Substitutions in a nanobody against a Chloroflexota UPF0102 protein

The target was ENQ61_04885, a UPF0102 family protein from Chloroflexota, and the sequence used may be one domain of it. Its site lay where a helix runs beside a beta strand.

Target sequence: MANTKSTKHTPNKHHTGQRGETAAAAYLQANGYTIVGMNWRCKVGEIDIIARAADGLYVFVEVRTRESIDTAFESVTPHKREKMIRAAYAYADIHPDADENWRIDVIAVVLTLDQPIIQHVQDALDW

Starting nanobody: QVQLVESGGGLVQPGRSLRLSCAASGYISDNAVFAWYRQAPGKQRELVASILPDGSAYYADSVKGRFTISRDNGKNTVYLQMNSLKPEDTAVYYCNVPDGDYWGQGTQVTVSS

Computed backbone of the complex, before any changes:
Amino acid sequence: MANTKSTKHTPNKHHTGQRGETAAAAYLQANGYTIVGMNWRCKVGEIDIIARAADGLYVFVEVRTRESIDTAFESVTPHKREKMIRAAYAYADIHPDADENWRIDVIAVVLTLDQPIIQHVQDALDW
Amino acid sequence: QVQLVESGGGLVQPGRSLRLSCAASGYISDNAVFAWYRQAPGKQRELVASILPDGSAYYADSVKGRFTISRDNGKNTVYLQMNSLKPEDTAVYYCNVPDGDYWGQGTQVTVSS
Repeated sequence: MANTKSTKHTPNKHHTGQRGETAAAAYLQANGYTIVGMNWRCKVGEIDIIARAADGLYVFVEVRTRESIDTAFESVTPHKREKMIRAAYAYADIHPDADENWRIDVIAVVLTLDQPIIQHVQDALDW
Repeated sequence: QVQLVESGGGLVQPGRSLRLSCAASGYISDNAVFAWYRQAPGKQRELVASILPDGSAYYADSVKGRFTISRDNGKNTVYLQMNSLKPEDTAVYYCNVPDGDYWGQGTQVTVSS
């Protein structure tokens, strides 16, 4: 192979989202969180990452993967916010340890060729 | 109800390898995470490695490049390949499924000349 051109991998939307969620999970684990599950689904919504903080608090994470941090937060509509809350209650209804013991965080991820850029907003729905 | 049983621990010389296995019985969600923890005497239990449903792995800095976590979903089994073992790797190693907080009984790994 004589071609020395760098081949940039341009992932499709599913691959990019999976890489963003994996980066967010790695960040959380490096910061002392335990990852309980990925892509939990119920009839009313989905939770991208279910984590536990060191003190046992459940942390339901919405992962936003975009070209920049600013655009990662631009699309949190009132409808999306309500769906995230409904999914959190649905999880807590069937997981007693999470009942009244959770918060919702947002992690914005910008994938780069090297290290992902991550911003973690804790308790994002109390603001 | 999930039960986890570790195996493969033992006494080895520095620089050698061991492969730990964790057999899980019972139902485990296809979105669940598996992890290996270790606890050395007098220390808190620490995360060693985890593997996500898509096969992506996370490693503690102290083991990165030396340890490899893998899973065989067909057998409901998780592995920890431990290469280039050091005395500071001496610990009881635990298999864990965080969803439901399931833990195995642990398997001793001792790295000593």

Numbering is sequential along each chain and follows no antibody scheme. All structures and effects described here came from computational prediction, and none was confirmed by experiment.

At the start, the nanobody's CDR2 lay against T22, Q29 and A30 on the helical side of the target and reached across to M38. CDR1 followed the target's strand at I35 and M38, and CDR3 rested on T34 and V36. Each mutant was built on the running best and compared with it.

The first mutant carried Y58W in CDR2, where the tyrosine had packed on the target's Q29 and A30. It was predicted to bind worse. The tryptophan lay against the target's A26 and Q29, and the binder's D99 gained a hydrogen bond to the target's H95. The larger ring may have fitted poorly against the helix.

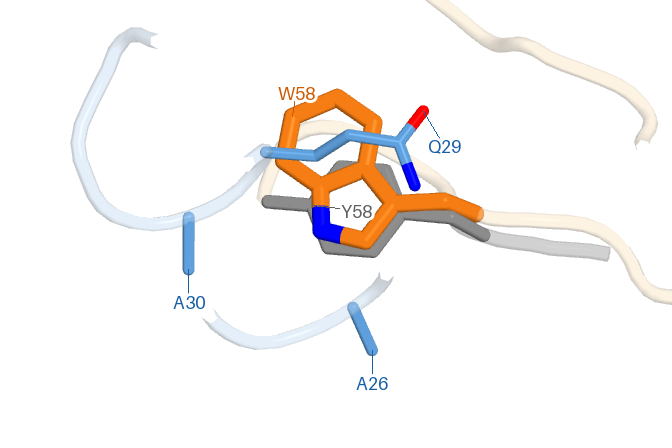
Y58W near the target's A26, Q29 and A30, with the old side chain in gray, the new one in orange and target residues in blue. Throughout, dashed lines are the polar contacts of just the one model drawn; the discussion ignores those that don't recur across predictions.

P53S and D54N were tried together in CDR2. The proline had rested on the target's M38, and the aspartate had hydrogen-bonded to its T22. The pair was predicted to diminish binding. S53 found no lasting partner, N54 only grazed T22, and the binder's L52 came away from T22 too. Losing nonpolar cover on the methionine was a plausible cause, though the two effects could not be separated.

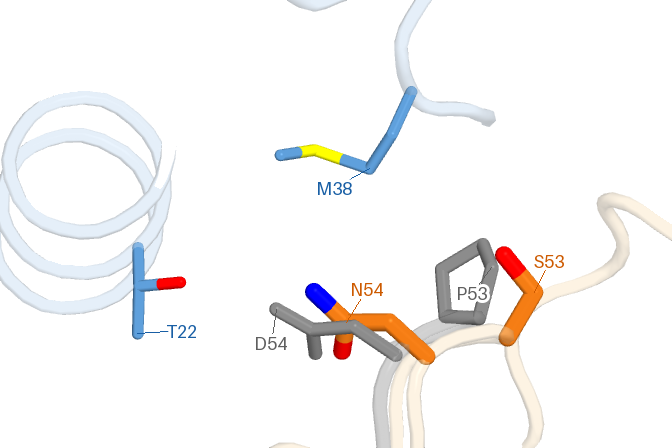
P53S and D54N beside the target's T22 and M38.

Next came A32V in CDR1 with D99F in CDR3. The alanine had brushed the target's V36, while the aspartate had packed against it. This mutant was predicted to bind far worse, and it could not be placed on the target with confidence. Extra bulk near the strand might have been responsible, but there were no reliable contacts to judge by.

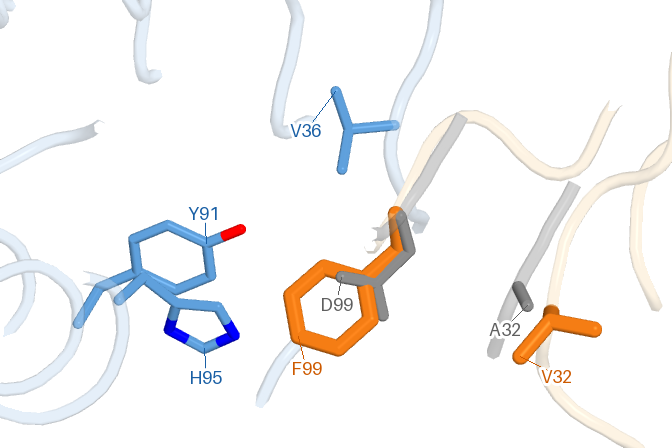
A32V and D99F, overlaid on the earlier design's pose, with the target's V36, Y91 and H95.

Y58V and D99M replaced the tyrosine on the target's Q29 and A30 and the aspartate on its V36. Together they were predicted to boost binding, and this mutant became the running best. V58 packed on the target's A26 and Q29, with a backbone hydrogen bond to Q29, and M99 stayed on V36. The binder's V33 now packed on V36 and paired with it backbone to backbone, and framework residue L47 reached Q29, although D54 lost its bond to T22. Aliphatic side chains seemed to let the nanobody settle against both helix and strand.

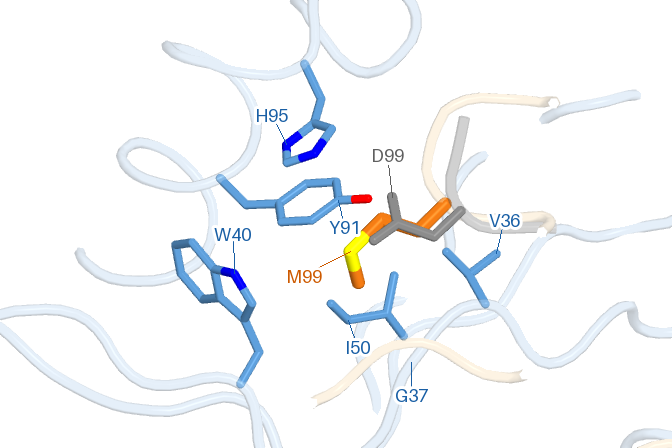
D99M among the target's V36, G37, W40, I50, Y91 and H95.

V58T then altered the valine lying on the target's A26 and Q29. The prediction was for worse binding. Threonine hydrogen-bonded to Q29 but gave up the packing. The binder's L47 left Q29 and its P98 left the target's T34, while D54 regained its bond to T22. Since threonine is nearly valine's shape, the result suggested that this patch of helix preferred a methyl to a hydroxyl.

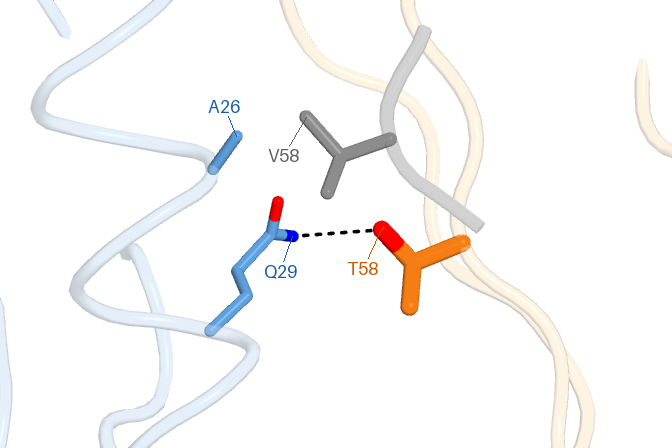
V58T next to the target's A26 and Q29.

M99D returned aspartate to the position where methionine was packing on the target's V36. It was predicted to be harmful. The aspartate still touched V36, but the binder's V33 lost its backbone pairing there, and N31 lost hydrogen bonds to the target's backbone at M38 and N39. This isolated a contribution from M99, probably because a nonpolar chain is cheaper to bury beside valine than a carboxylate and helped keep CDR1 seated.

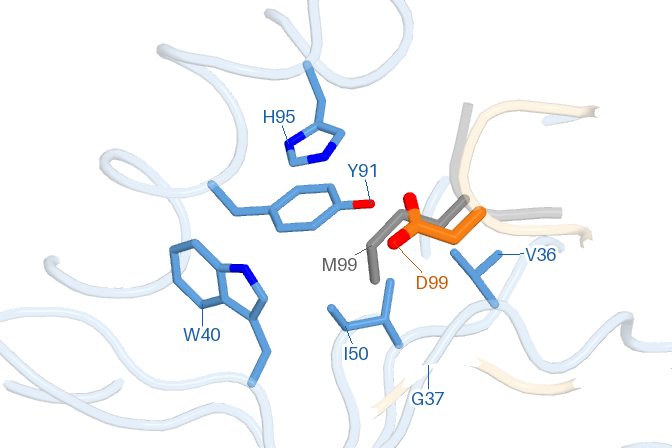
M99D with the target's V36, G37, W40, I50, Y91 and H95.

Y59F removed the hydroxyl from a CDR2 tyrosine that only skimmed the target's Q29. The substitution was predicted to be harmless, though no improvement, and was not kept. Phenylalanine made the same glancing contact, so the hydroxyl apparently added little.

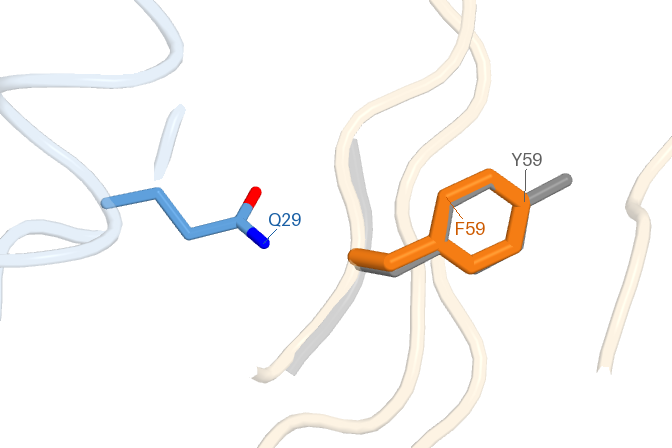
Y59F near the target's Q29.

In CDR1, N31S shortened an asparagine that paired with the target's M38 through its main chain, hydrogen-bonded to the backbone at M38 and N39, and packed on W40. This mutant was predicted to bind better and took over as the running best. Serine kept the same contacts, so they did not explain the gain. A shorter polar side chain may simply have reached that backbone with less strain.

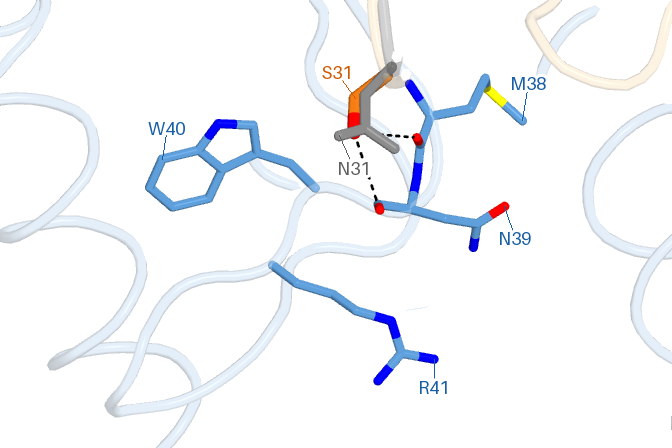
N31S against the target's M38, N39, W40 and R41.

P98F and G100R were combined in CDR3. The proline had lain across the target's T34 and V36, and the glycine had been just within reach of its H95. They were predicted to diminish binding severely, and no trustworthy arrangement of the complex emerged. Proline and glycine both have unusual backbone preferences, so replacing them with large residues may have reshaped this short loop.

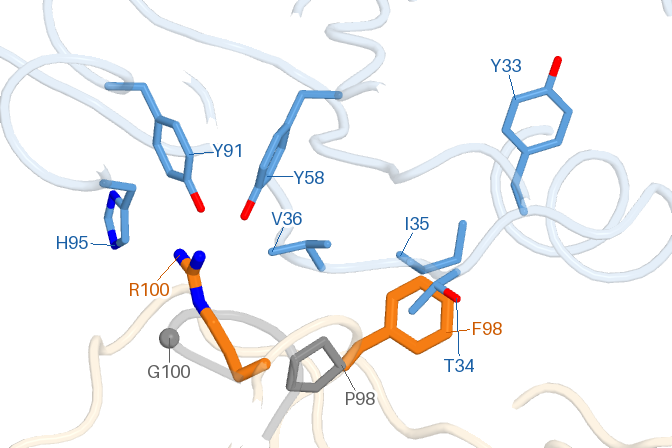
P98F and G100R, overlaid on the earlier design's pose, with target residues including T34, V36, Y91 and H95.

Y59H revisited the tyrosine at the fringe of the target's Q29. Predicted binding was essentially unchanged, and the tyrosine stayed. Histidine held no consistent contact with the target, which fitted the view that this side chain contributed little.

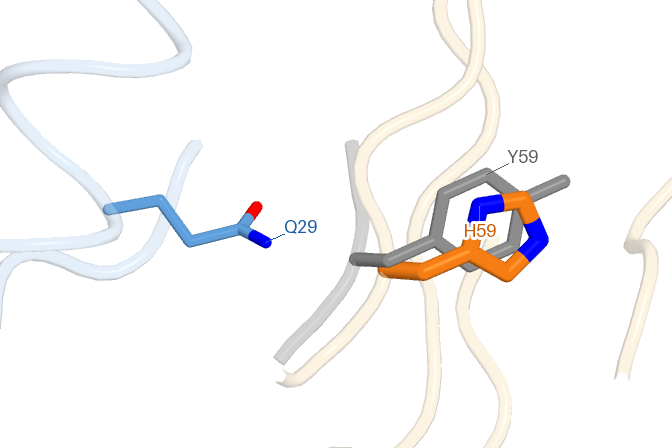
Y59H near the target's Q29.

G100T changed only the CDR3 glycine that grazed the target's H95. This was predicted to be harmful. Threonine made no stable contact, and so little was lost at the interface that the cause more likely lay within the loop, which may have needed glycine's backbone freedom.

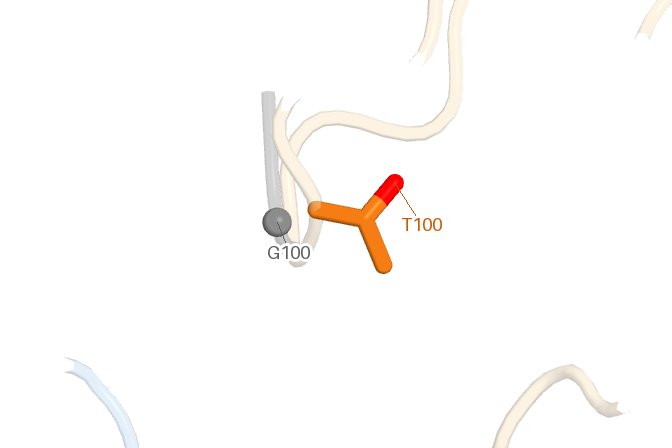
G100T, with no target residue close enough to be drawn.

V58I added a carbon to the valine that packed on the target's A26 and Q29 and bonded to Q29 through the backbone. It was predicted to boost binding and was carried into the running best. Isoleucine extended the packing to the target's A25, although the hydrogen bond was no longer seen. Alanines leave shallow nonpolar space on a helix, and isoleucine seemed to fill it more fully than valine without the breadth of an aromatic ring.

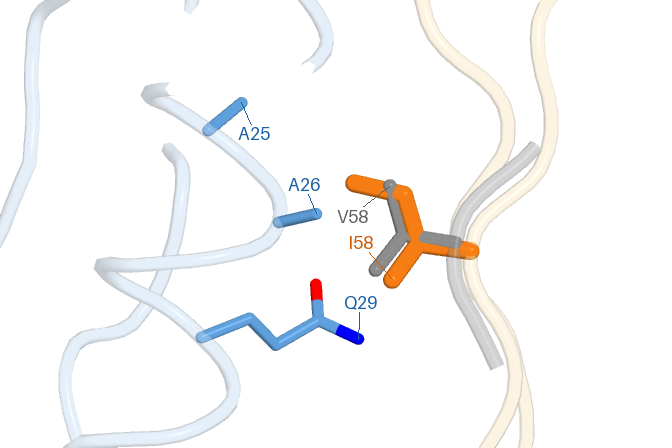
V58I against the target's A25, A26 and Q29.

The following mutant paired S29E in CDR1 with I58P. The serine had scarcely met the target's W40, while the isoleucine covered its A25, A26 and Q29. The combination was predicted to bind worse. E29 hydrogen-bonded to the target's W40 and H95, and the binder's D54 engaged T22 and M38, but P58 reached only Q29. The binder's S31 also lost bonds to the backbone at M38 and N39, and V33 slipped off G37. The new polar contacts apparently did not repay these losses, though neither substitution was tested alone.

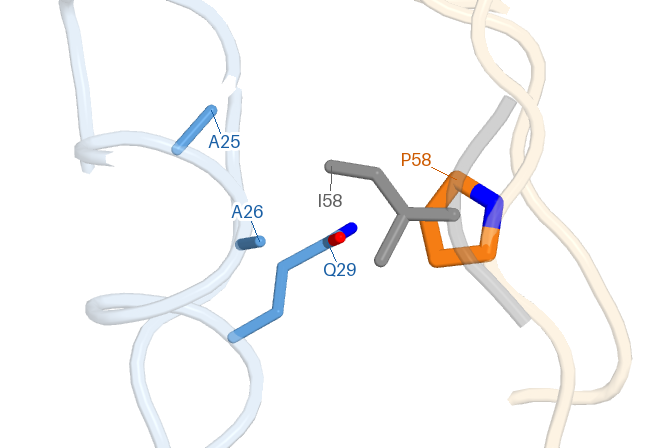
I58P beside the target's A25, A26 and Q29.

D54S replaced an aspartate that by now only brushed the target's Q18 and T22. It was predicted to be harmless but brought no gain, and it was not adopted. Serine packed on Q18, and the carboxylate appeared dispensable at this edge of the site.

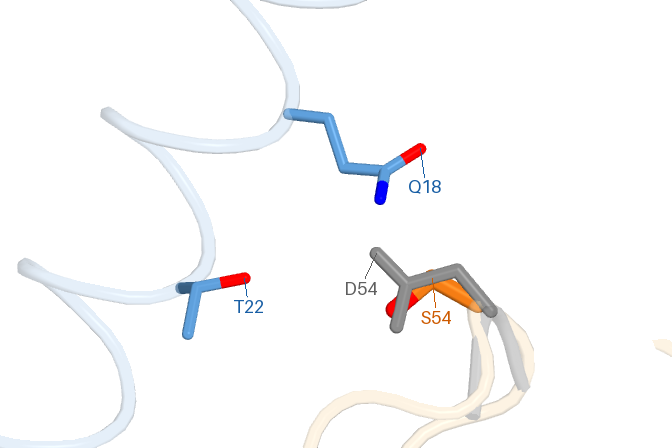
D54S near the target's Q18 and T22.

S50G removed the CDR2 side chain at a position that hydrogen-bonded to the target's Q29. The mutant was predicted to bind far worse. Glycine had no lasting contact with the target. The serine probably anchored the glutamine's amide between the binder's L47 and I58, where a missing partner would be costly, though added flexibility could also have played a part.

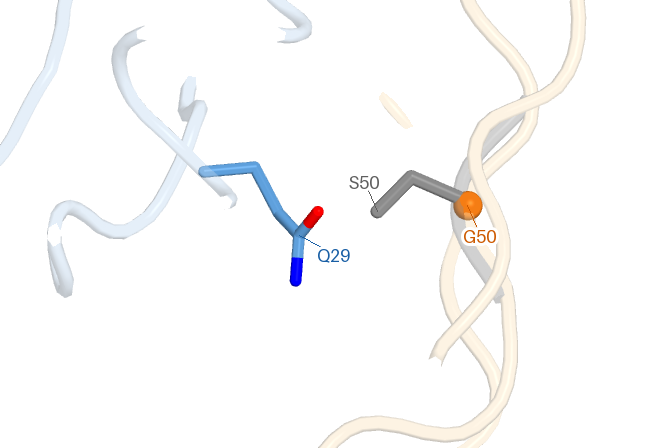
S50G next to the target's Q29.

P53T and M99V changed the proline on the target's M38 and the methionine that now spanned its V36 and H95. The pair was predicted to be very harmful. T53 still packed on M38, but V99 kept only V36, and the binder's S31 lost bonds to the backbone at M38 and N39. Valine may have been too short, and threonine may have held CDR2 less firmly than proline.

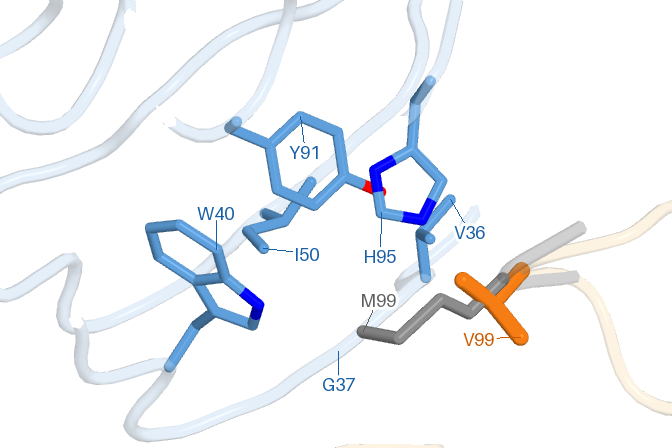
M99V, from the mutant with P53T, among the target's V36, W40, Y91 and H95.

M99V was also tried with D54E, replacing the methionine on the target's V36 and H95 and the aspartate just touching its Q18 and T22. These were predicted to diminish binding. E54 hydrogen-bonded to T22 and the binder's S56 packed there, yet V99 again fell short of H95 and S31 lost the same bonds. That shared pattern suggested that position 99 needed length as well as nonpolar character, although valine was never tested by itself.

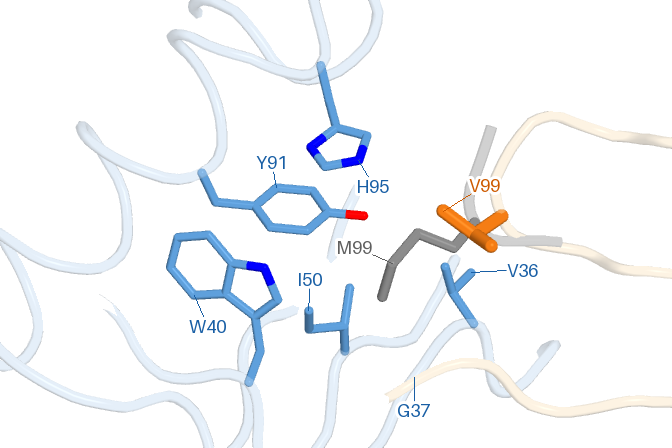
M99V, from the mutant with D54E, among the target's V36, W40, Y91 and H95.

S31D was combined with S50G. The CDR1 serine had bonded to the target's backbone at M38 and N39 and packed on W40, and the CDR2 serine had bonded to its Q29. Much worse binding was predicted, with no dependable placement on the target. S50G had been very costly alone, so the aspartate's share was unclear, though a carboxylate cannot donate a hydrogen bond as serine can.

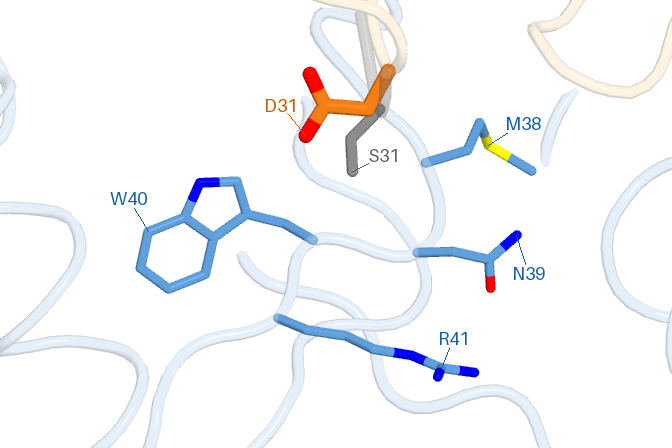
S31D beside the target's M38, N39, W40 and R41.

The best design overall was the one reached with V58I, which differed from the start by N31S, Y58I and D99M. It was predicted to bind far better than the starting nanobody, with a confidently modelled interface.

Final nanobody: QVQLVESGGGLVQPGRSLRLSCAASGYISDSAVFAWYRQAPGKQRELVASILPDGSAIYADSVKGRFTISRDNGKNTVYLQMNSLKPEDTAVYYCNVPMGDYWGQGTQVTVSS

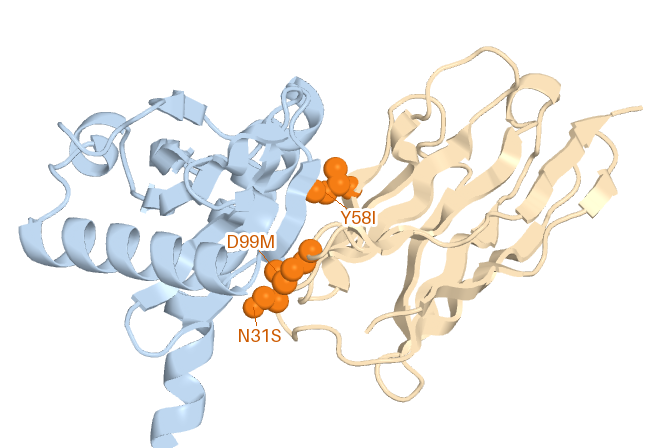
The final complex, with the target in pale blue, the binder in pale orange and the side chains that differ from the start as orange spheres.

Along the target's helix, the predictions favored a branched aliphatic residue at binder position 58, with isoleucine covering A25, A26 and Q29, and a serine at 50 to hydrogen-bond with Q29. The binder's L47 also packed on Q29, while L52 bridged T22 and M38 and P53 rested on M38. Along the strand, they favored backbone pairing through the binder's S31 and V33, with a small polar side chain at 31. In CDR3 they favored proline at 98 over the target's T34 and V36, a long, flexible, nonpolar methionine at 99 reaching V36 and H95, and glycine at 100.

Binder positions 54 and 59 tolerated the single substitutions tried but offered no gain. The predictions argued against losing S50, placing tryptophan or threonine at 58, returning aspartate to 99 and, less certainly, shortening M99, replacing P53 or adding bulk to CDR3. New hydrogen bonds at the rim did not make up for lost packing on the helix or lost backbone bonds along the strand.